# Nanobody mutations against a Coprobacillaceae helix-turn-helix transcriptional regulator

Target sequence: MSSKKLPLITLRKTRLKNNLRQKDIAYVLGCTTQYYSQLERGINVLSYDYATRLALMFNTTPDELFFEEYKKVYIKM

Starting nanobody, numbered sequentially along the chain: QVQLVETGGGLVQAGGSLRLSCAASGNVPLIFRAGWYRQAPGKQRELVALISALGIAKYADSVQGRFTISRDNAKNAVYLQMNSLTPEDTAVYFCNALIYLPDDLRPLYDYWGQGTQVTVSS

Predicted starting complex, target first:
């Protein structure tokens, strides 16, 4: 199955707006910085478990953080 | 095992200030997110403020600009500074925390304090 990268642009922007390093988020998630970087760049698939935890860290919902990027995969406009 | 203990409630005149504290007992490796909720008589419990392990805070519209949530990870404590209090702020305030426990990698455990009364008189 050919993989198309899905960069998590809203997540990256939210992290940078809050002056956070990728390692800061990785520590709270309990993963390596490299693994978090791969999630943010769309190289690794974001699980709903991680999506939920990330949303909780930013005091928001998975929809606010991820839905628009994932919607583009399913809906061509 | 883990208990949240609130302190700092009491009676205060309108326009005054109070600082609520919430301390987590025991060896708590990480408070993933903490917050304050309040419940006035006859009303449902409502969110007041949240603060995550990343230090990101969120406030209810009714308290924005007047209340400040903060945390001290070394003390496993969470604070709510409440300024410019009005009688509408009168409620029981509850501390809430989502906590990672040692040796348990997946679940976030949801803890609640017993509540502390804040009464703002005219």
């Amino acid at each position: 199955m050919s993989s198309k990268k899905l960069p998590l642009i809203t997540l990256r922007k939210t992290r940078l707006k809050n002056n956070l390093r990728q390692k800061d988020i990785a520590y709270v998630l309990g993963c390596t910085t490299q693994y978090y970087s791969q999630l943010e760049r769309g190289i690794n698939v974001l699980s709903y478990d991680y999506a939920t935890r990330l949303a909780l860290m930013f005091n928001t919902t998975p929809d606010e953080l991820f839905f628009e990027e994932y919607k583009k995969v399913y809906i061509k406009m | 095992q883990v208990q949240l203990v609130e302190t700092g409630g009491g009676l205060v005149q309108a326009g005054g200030s109070l600082r609520l504290s919430c301390a987590a007992s025991g060896n708590v490796p990480l408070i993933f997110r903490a917050g304050w909720y309040r419940q006035a008589p006859g009303k449902q419990r409502e969110l007041v403020a949240l603060i995550s392990a990343l230090g990101i805070a969120k406030y209810a519209d009714s308290v924005q600009g007047r209340f400040t949530i903060s945390r001290d990870n070394a003390k496993n404590a969470v604070y709510l500074q409440m300024n410019s209090l009005t009688p509408e702020d009168t409620a029981v305030y509850f501390c809430n925390a989502l906590i990672y426990l040692p040796d348990d990698l997946r679940p976030l455990y949801d803890y609640w304090g017993q509540g502390t009364q804040v009464t703002v008189s005219s």

All structures and binding effects described here are computed, not measured.

## L50→F/S52→Y/L108→I

In the binder, L50 rests against target N59, S52 contacts target M57 and hydrogen-bonds to its backbone, and L108 grazes target R53 and L56. Should I expect these mutations to boost binding?

Prediction: No, expect a steep decline. No reliable binding pose emerges. Tyrosine may be too bulky for a spot where serine reaches the target backbone.

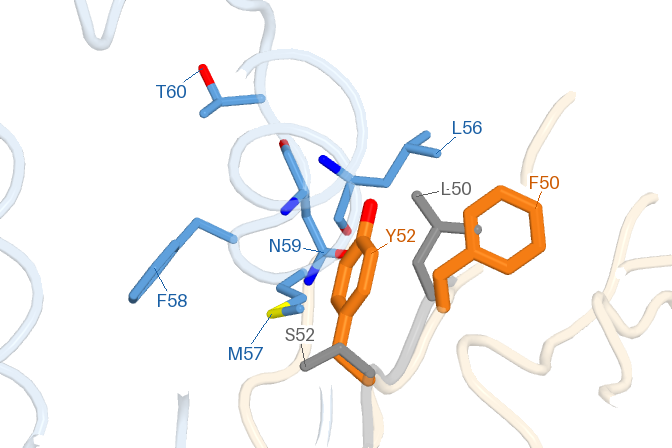
S52→Y/L50→F overlaid on the parent's pose near target M57 and N59, with old side chains gray, new ones orange and target residues blue. Only one of the repeated predictions is pictured each time, with dashes for its possible hydrogen bonds; the discussion ignores those that don't recur across predictions.

## F32→H/A53→V/Y100→F

Binder F32 lies against target V28, R53, L56 and M57. Binder A53 touches that valine, while Y100 hydrogen-bonds to its backbone and to target R53. Does this variant bind worse than the parent sequence?

Prediction: Yes, it is worse. H32 keeps only target L56 and M57, V53 adds target M57, and F100 makes no lasting contact. Binder L30 and R106 also lose contacts. Removing the tyrosine's hydrogen-bonding hydroxyl plausibly contributes.

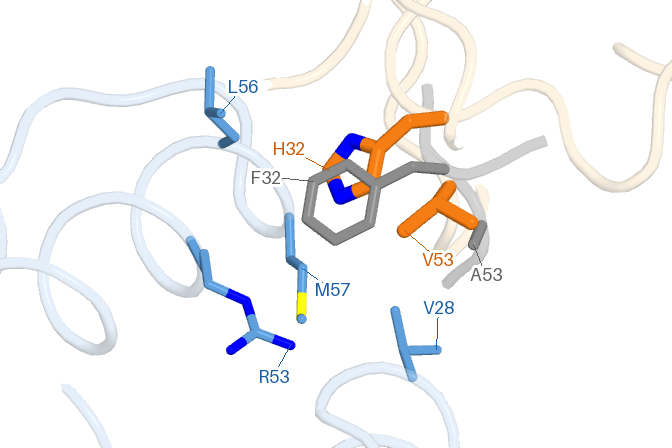
F32→H/A53→V beside target V28, R53, L56 and M57.

## S52→F/Y100→F

Binder S52 and Y100 hydrogen-bond to the target, at M57 and at V28 and R53, respectively. Would I regret ordering this variant, binding-wise?

Prediction: Probably; binding gets much worse. The complex has no dependable pose, perhaps because phenylalanine replaces neither hydroxyl.

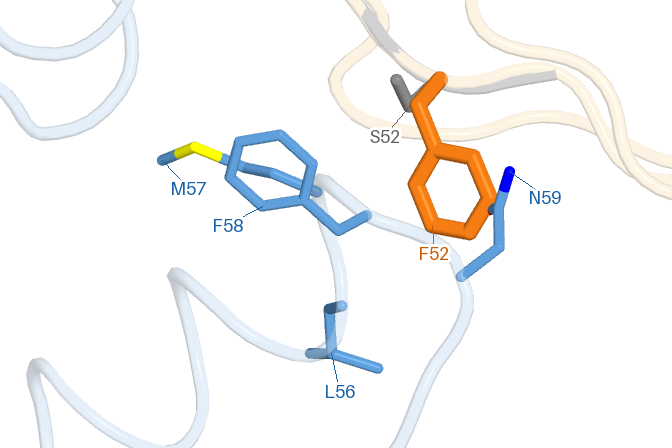
S52→F overlaid on the parent's pose near target L56, M57 and F58.

## F32→L/Y100→Q

Binder F32 covers target V28, R53, L56 and M57, and Y100 bonds to target V28 and R53. Is this variant an improvement on the parent sequence?

Prediction: Yes, an improvement, and it becomes the parent. L32 keeps target L56 and M57, and Q100 still hydrogen-bonds to target R53. Binder L30 slips from target V28, but I56 reaches target L20, and L105 and R106 gain hydrogen bonds to target R53 and L29, respectively. Smaller side chains may let the loops settle closer while glutamine preserves a polar link, though neither mutation is tested alone.

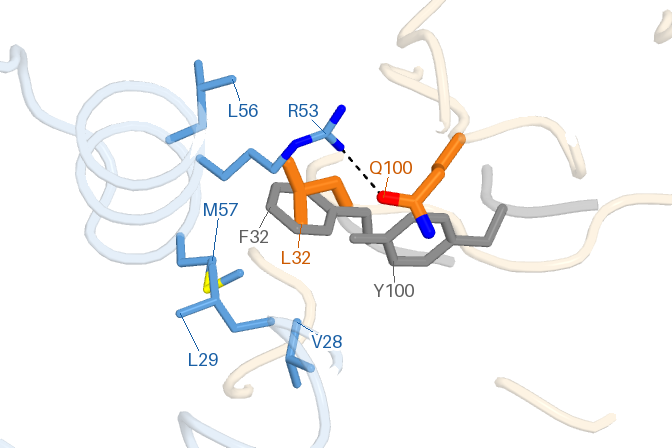
F32→L/Y100→Q beside target V28, L29, R53, L56 and M57.

## L50→I/S52→R

Binder L50 meets target N59, and S52 bonds to the backbone of target M57. Is this pair likely to strengthen binding?

Prediction: No, expect a large drop. No convincing pose is found. Arginine, like the aromatic rings, probably needs more room than position 52 offers.

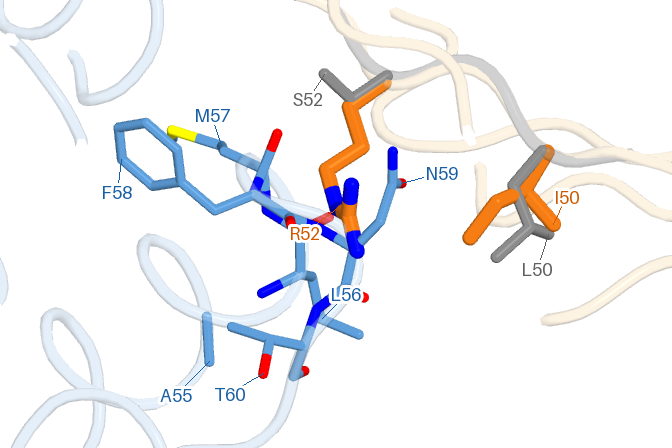
S52→R/L50→I overlaid on the parent's pose near target L56, M57 and N59.

## L54→I/L98→R/L108→K

Binder L54 nestles among target L20, I25, V28, M57 and F58. Binder L98 touches target L56, and L108 touches target R53. Is this variant a weaker binder than its parent?

Prediction: Yes, far weaker, with no trustworthy pose. New positive charges near the target's leucine and arginine may be unwelcome, and isoleucine's branching may fit the hydrophobic patch poorly.

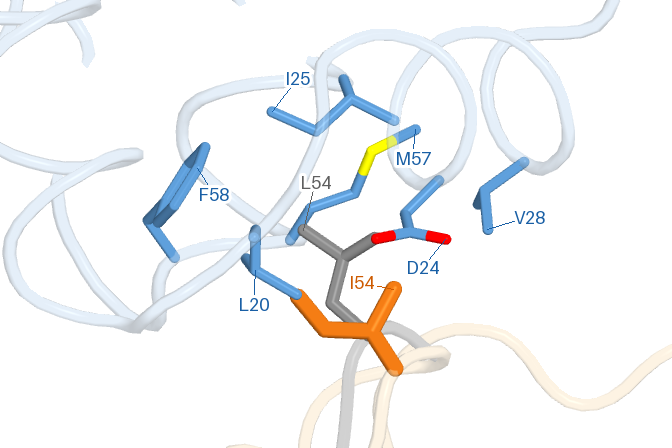
L54→I overlaid on the parent's pose among target L20, I25, V28, M57 and F58.

## I51→Y/S52→L

Binder I51 only brushes target N59, while S52 hydrogen-bonds to target M57. Is this an order I'd regret?

Prediction: Probably; binding falls sharply, and the pose is uncertain. Leucine adds bulk and removes the hydroxyl. Every replacement of S52 fares badly, although each comes with other mutations.

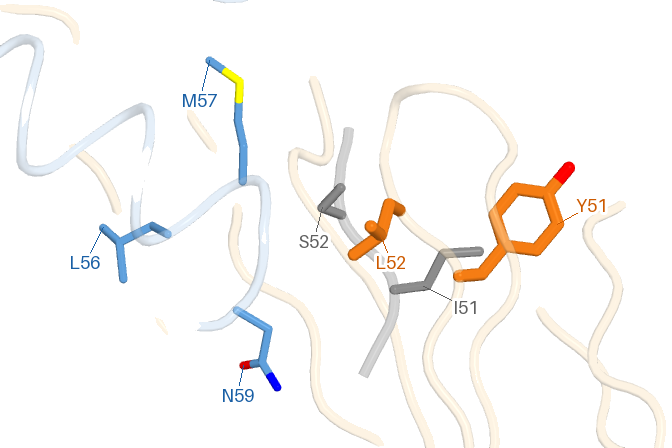
S52→L/I51→Y near target L56, M57 and N59.

## A53→M/L54→A/R106→D

Binder A53 touches target V28, and L54 fills the hydrophobic patch. Binder R106 hydrogen-bonds to target L29 and R53. Could you tell me whether this variant improves on the parent?

Prediction: No, a long step backward. The binder finds no clear pose. Alanine would leave much of the patch uncovered, and aspartate may be too short to replace arginine.

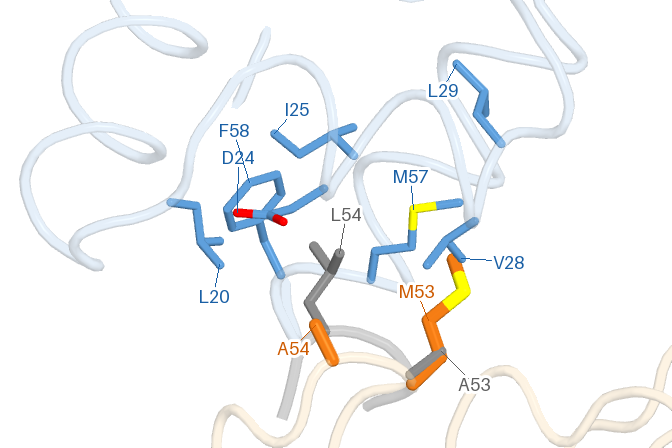
L54→A/A53→M overlaid on the parent's pose near target L20, I25, V28 and M57.

## I51→V/I56→V/A57→T

Binder I51 and A57 skim target N59. Binder I56 contacts target N18, L20 and F58, and its backbone hydrogen-bonds to N59. Should I expect a boost in binding?

Prediction: Yes, a boost is likely, and this variant becomes the parent. V56 gives up target L20 but keeps the rest, while V51 and T57 remain peripheral. The contacts do not explain the gain. Valine and threonine favor extended backbones, which might steady this segment.

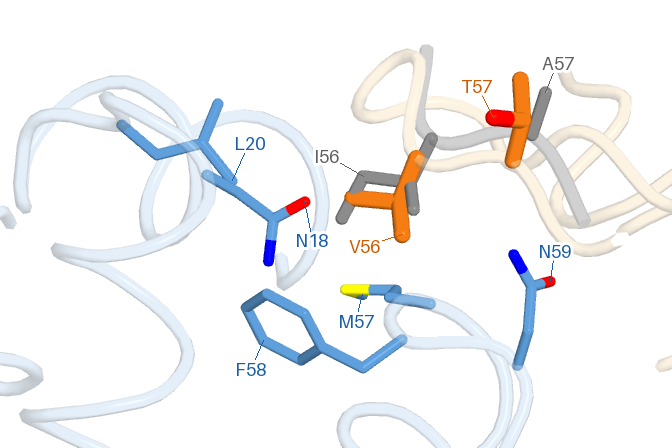
I56→V/A57→T near target N18, L20, F58 and N59.

## L50→R/L54→I/L105→W

Binder L50 contacts target N59, L54 occupies the hydrophobic patch, and L105 bonds through its backbone to target R53. Is this variant worse at binding than the parent?

Prediction: Yes, much worse. All three positions keep their partners, so the contacts leave the decline unexplained. L54→I appears in both this and an earlier poor variant, hinting that shape matters.

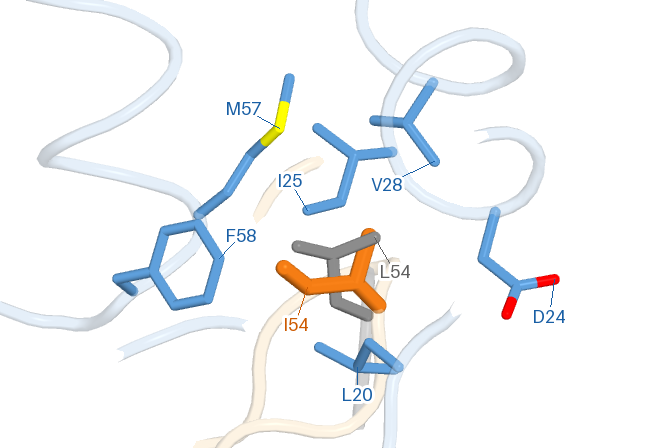
L54→I among target L20, I25, V28, M57 and F58.

## L30→S/K58→Y/L108→G

Binder K58 leans on target N59. Binder L30 lightly touches target V28, as L108 does target R53 and L56. Would I be sorry to have ordered this variant?

Prediction: Probably; binding is far poorer, with no credible pose. The leucines may support their loops despite touching little of the target, or tyrosine may fit badly.

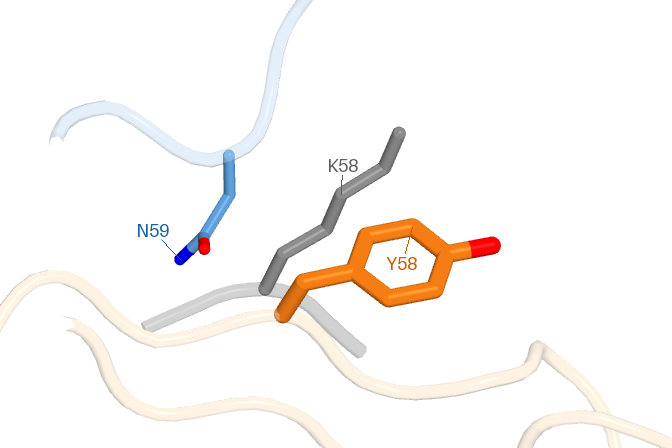
K58→Y beside target N59.

## R33→L/L108→M

Binder R33 grazes target L56 and N59, and L108 grazes target R53 and L56. Would this variant be a step up from the parent?

Prediction: No, a big step backward. L33 stays marginal, and M108 actually sits more snugly against both partners. The contacts do not account for the loss.

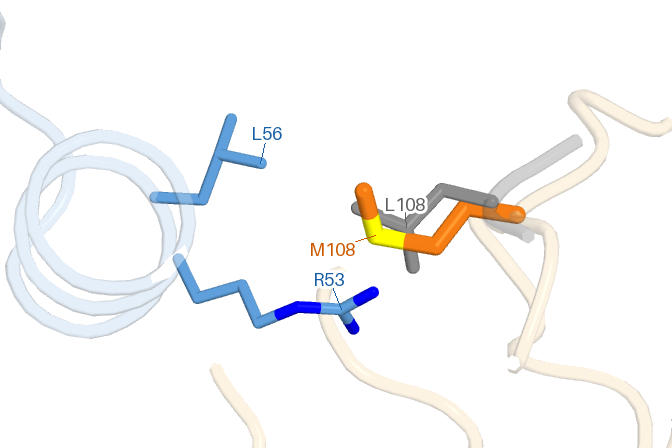
L108→M beside target R53 and L56.

## V56→F/L105→G/L108→Y

Binder V56 contacts target N18 and F58 and bonds to N59. Binder L105 bonds to target R53, which L108 brushes. Can I expect tighter binding?

Prediction: No, expect a severe decline. No stable placement emerges. The rings may crowd the interface, and glycine may loosen CDR3, the binder's third recognition loop.

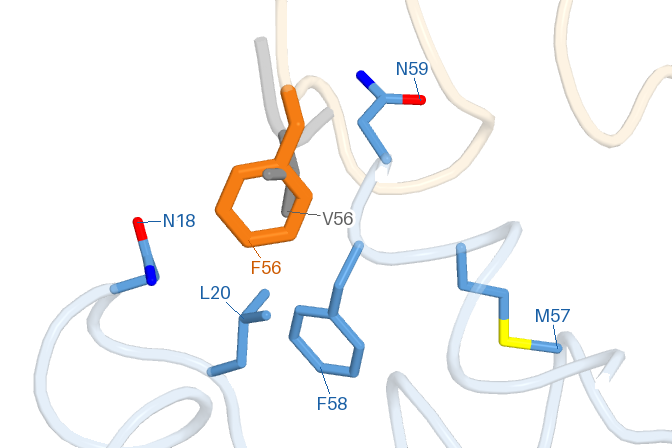
V56→F near target N18, L20, F58 and N59.

## L50→A/V56→I

Binder L50 rests on target N59, and V56 meets target N18, F58 and N59. Does this variant bind less well than the parent?

Prediction: Yes, it is worse. I56 keeps valine's contacts, but A50 hardly reaches target N59. That lost packing may contribute, as may reversing one mutation from the last improvement.

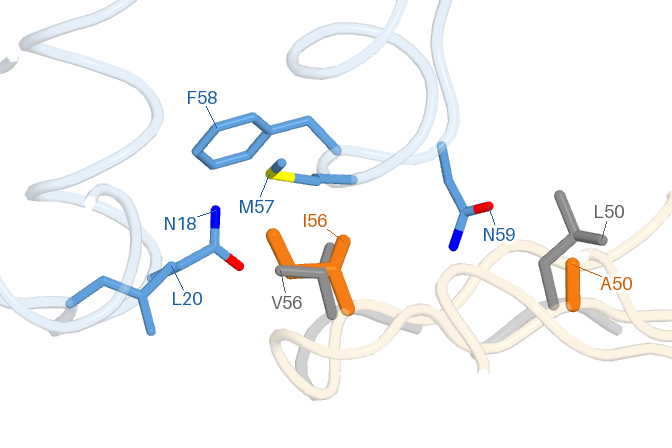
V56→I/L50→A near target N18, F58 and N59.

## L54→W/R106→K

Binder L54 sits in the hydrophobic patch. Binder R106 forms a salt bridge with target D49, hydrogen-bonds to target L29 and R53, and lies against R53 despite their like charges. Would ordering this variant be a mistake for binding?

Prediction: Probably; binding gets much worse. W54 keeps the patch and adds a hydrogen bond to the backbone of target D24, but binder A53 loses target V28. K106 retains only its backbone bond to target R53. Tryptophan may displace its neighbor, and positive charge alone seems unable to replace arginine's branched, multiply bonding tip.

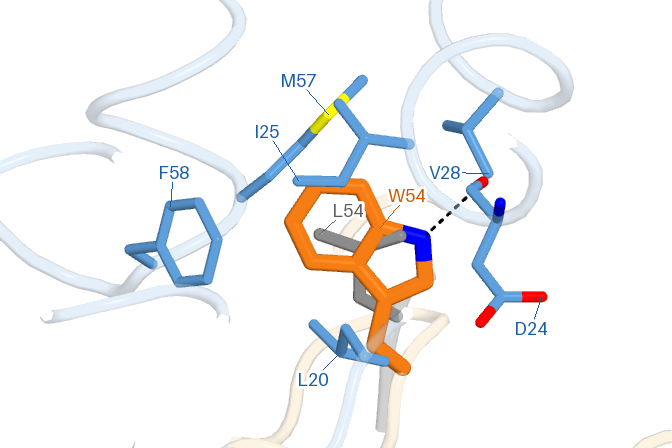
L54→W near target L20, D24, I25, V28, M57 and F58.

## L50→V/R106→E

Binder L50 touches target N59, while R106 links target L29, D49 and R53. Would you let me know whether this variant betters the parent?

Prediction: No, a major step backward. V50 still touches target N59, but E106 loses all of arginine's links and lies near the negatively charged target D49. Repulsion replacing a salt bridge is the likeliest cause.

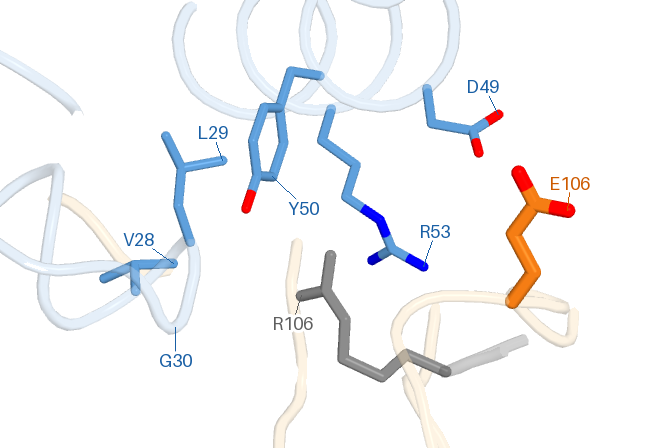
R106→E near target L29, D49 and R53.

## The resulting design

The best design carries F32→L/I51→V/I56→V/A57→T/Y100→Q. It is predicted to bind far better than the starting nanobody, with moderate confidence in the modelled interface.

Final sequence: QVQLVETGGGLVQAGGSLRLSCAASGNVPLILRAGWYRQAPGKQRELVALVSALGVTKYADSVQGRFTISRDNAKNAVYLQMNSLTPEDTAVYFCNALIQLPDDLRPLYDYWGQGTQVTVSS

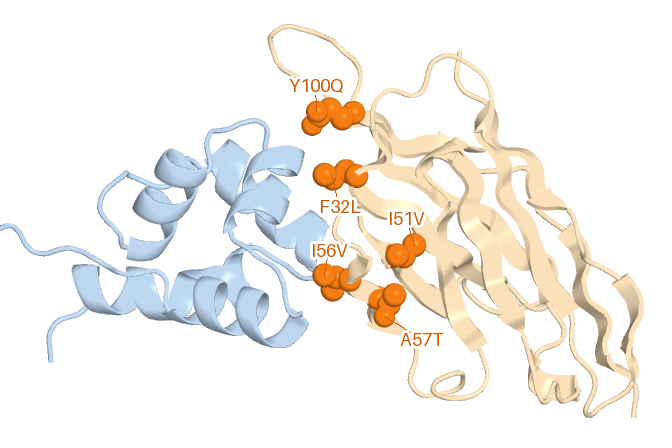
The final complex, with the target pale blue, the binder pale orange and the mutated side chains as orange spheres.

## What this target wants from a binder

The predictions favor leucine at binder position 54, covering the hydrophobic patch of target L20, I25, V28, M57 and F58. Nearby, they favor small residues: binder S52 bonding to the backbone of target M57, A53 against target V28, and V56 against target N18 and F58. Binder L50 and K58 contact target N59, while L32 and L98 cover target L56.

On the polar side, they favor a hydrogen-bonding residue such as glutamine at binder position 100, which joins the L105 and R106 backbones in engaging target R53. Arginine at binder position 106 also reaches target D49 and L29.

Within the binder, they argue against bulk at 52, other shapes at 54, phenylalanine at 100, and lysine or acids at 106. Extra contacts do not guarantee better predicted binding. Because every variant combines mutations, each single-position preference remains an inference.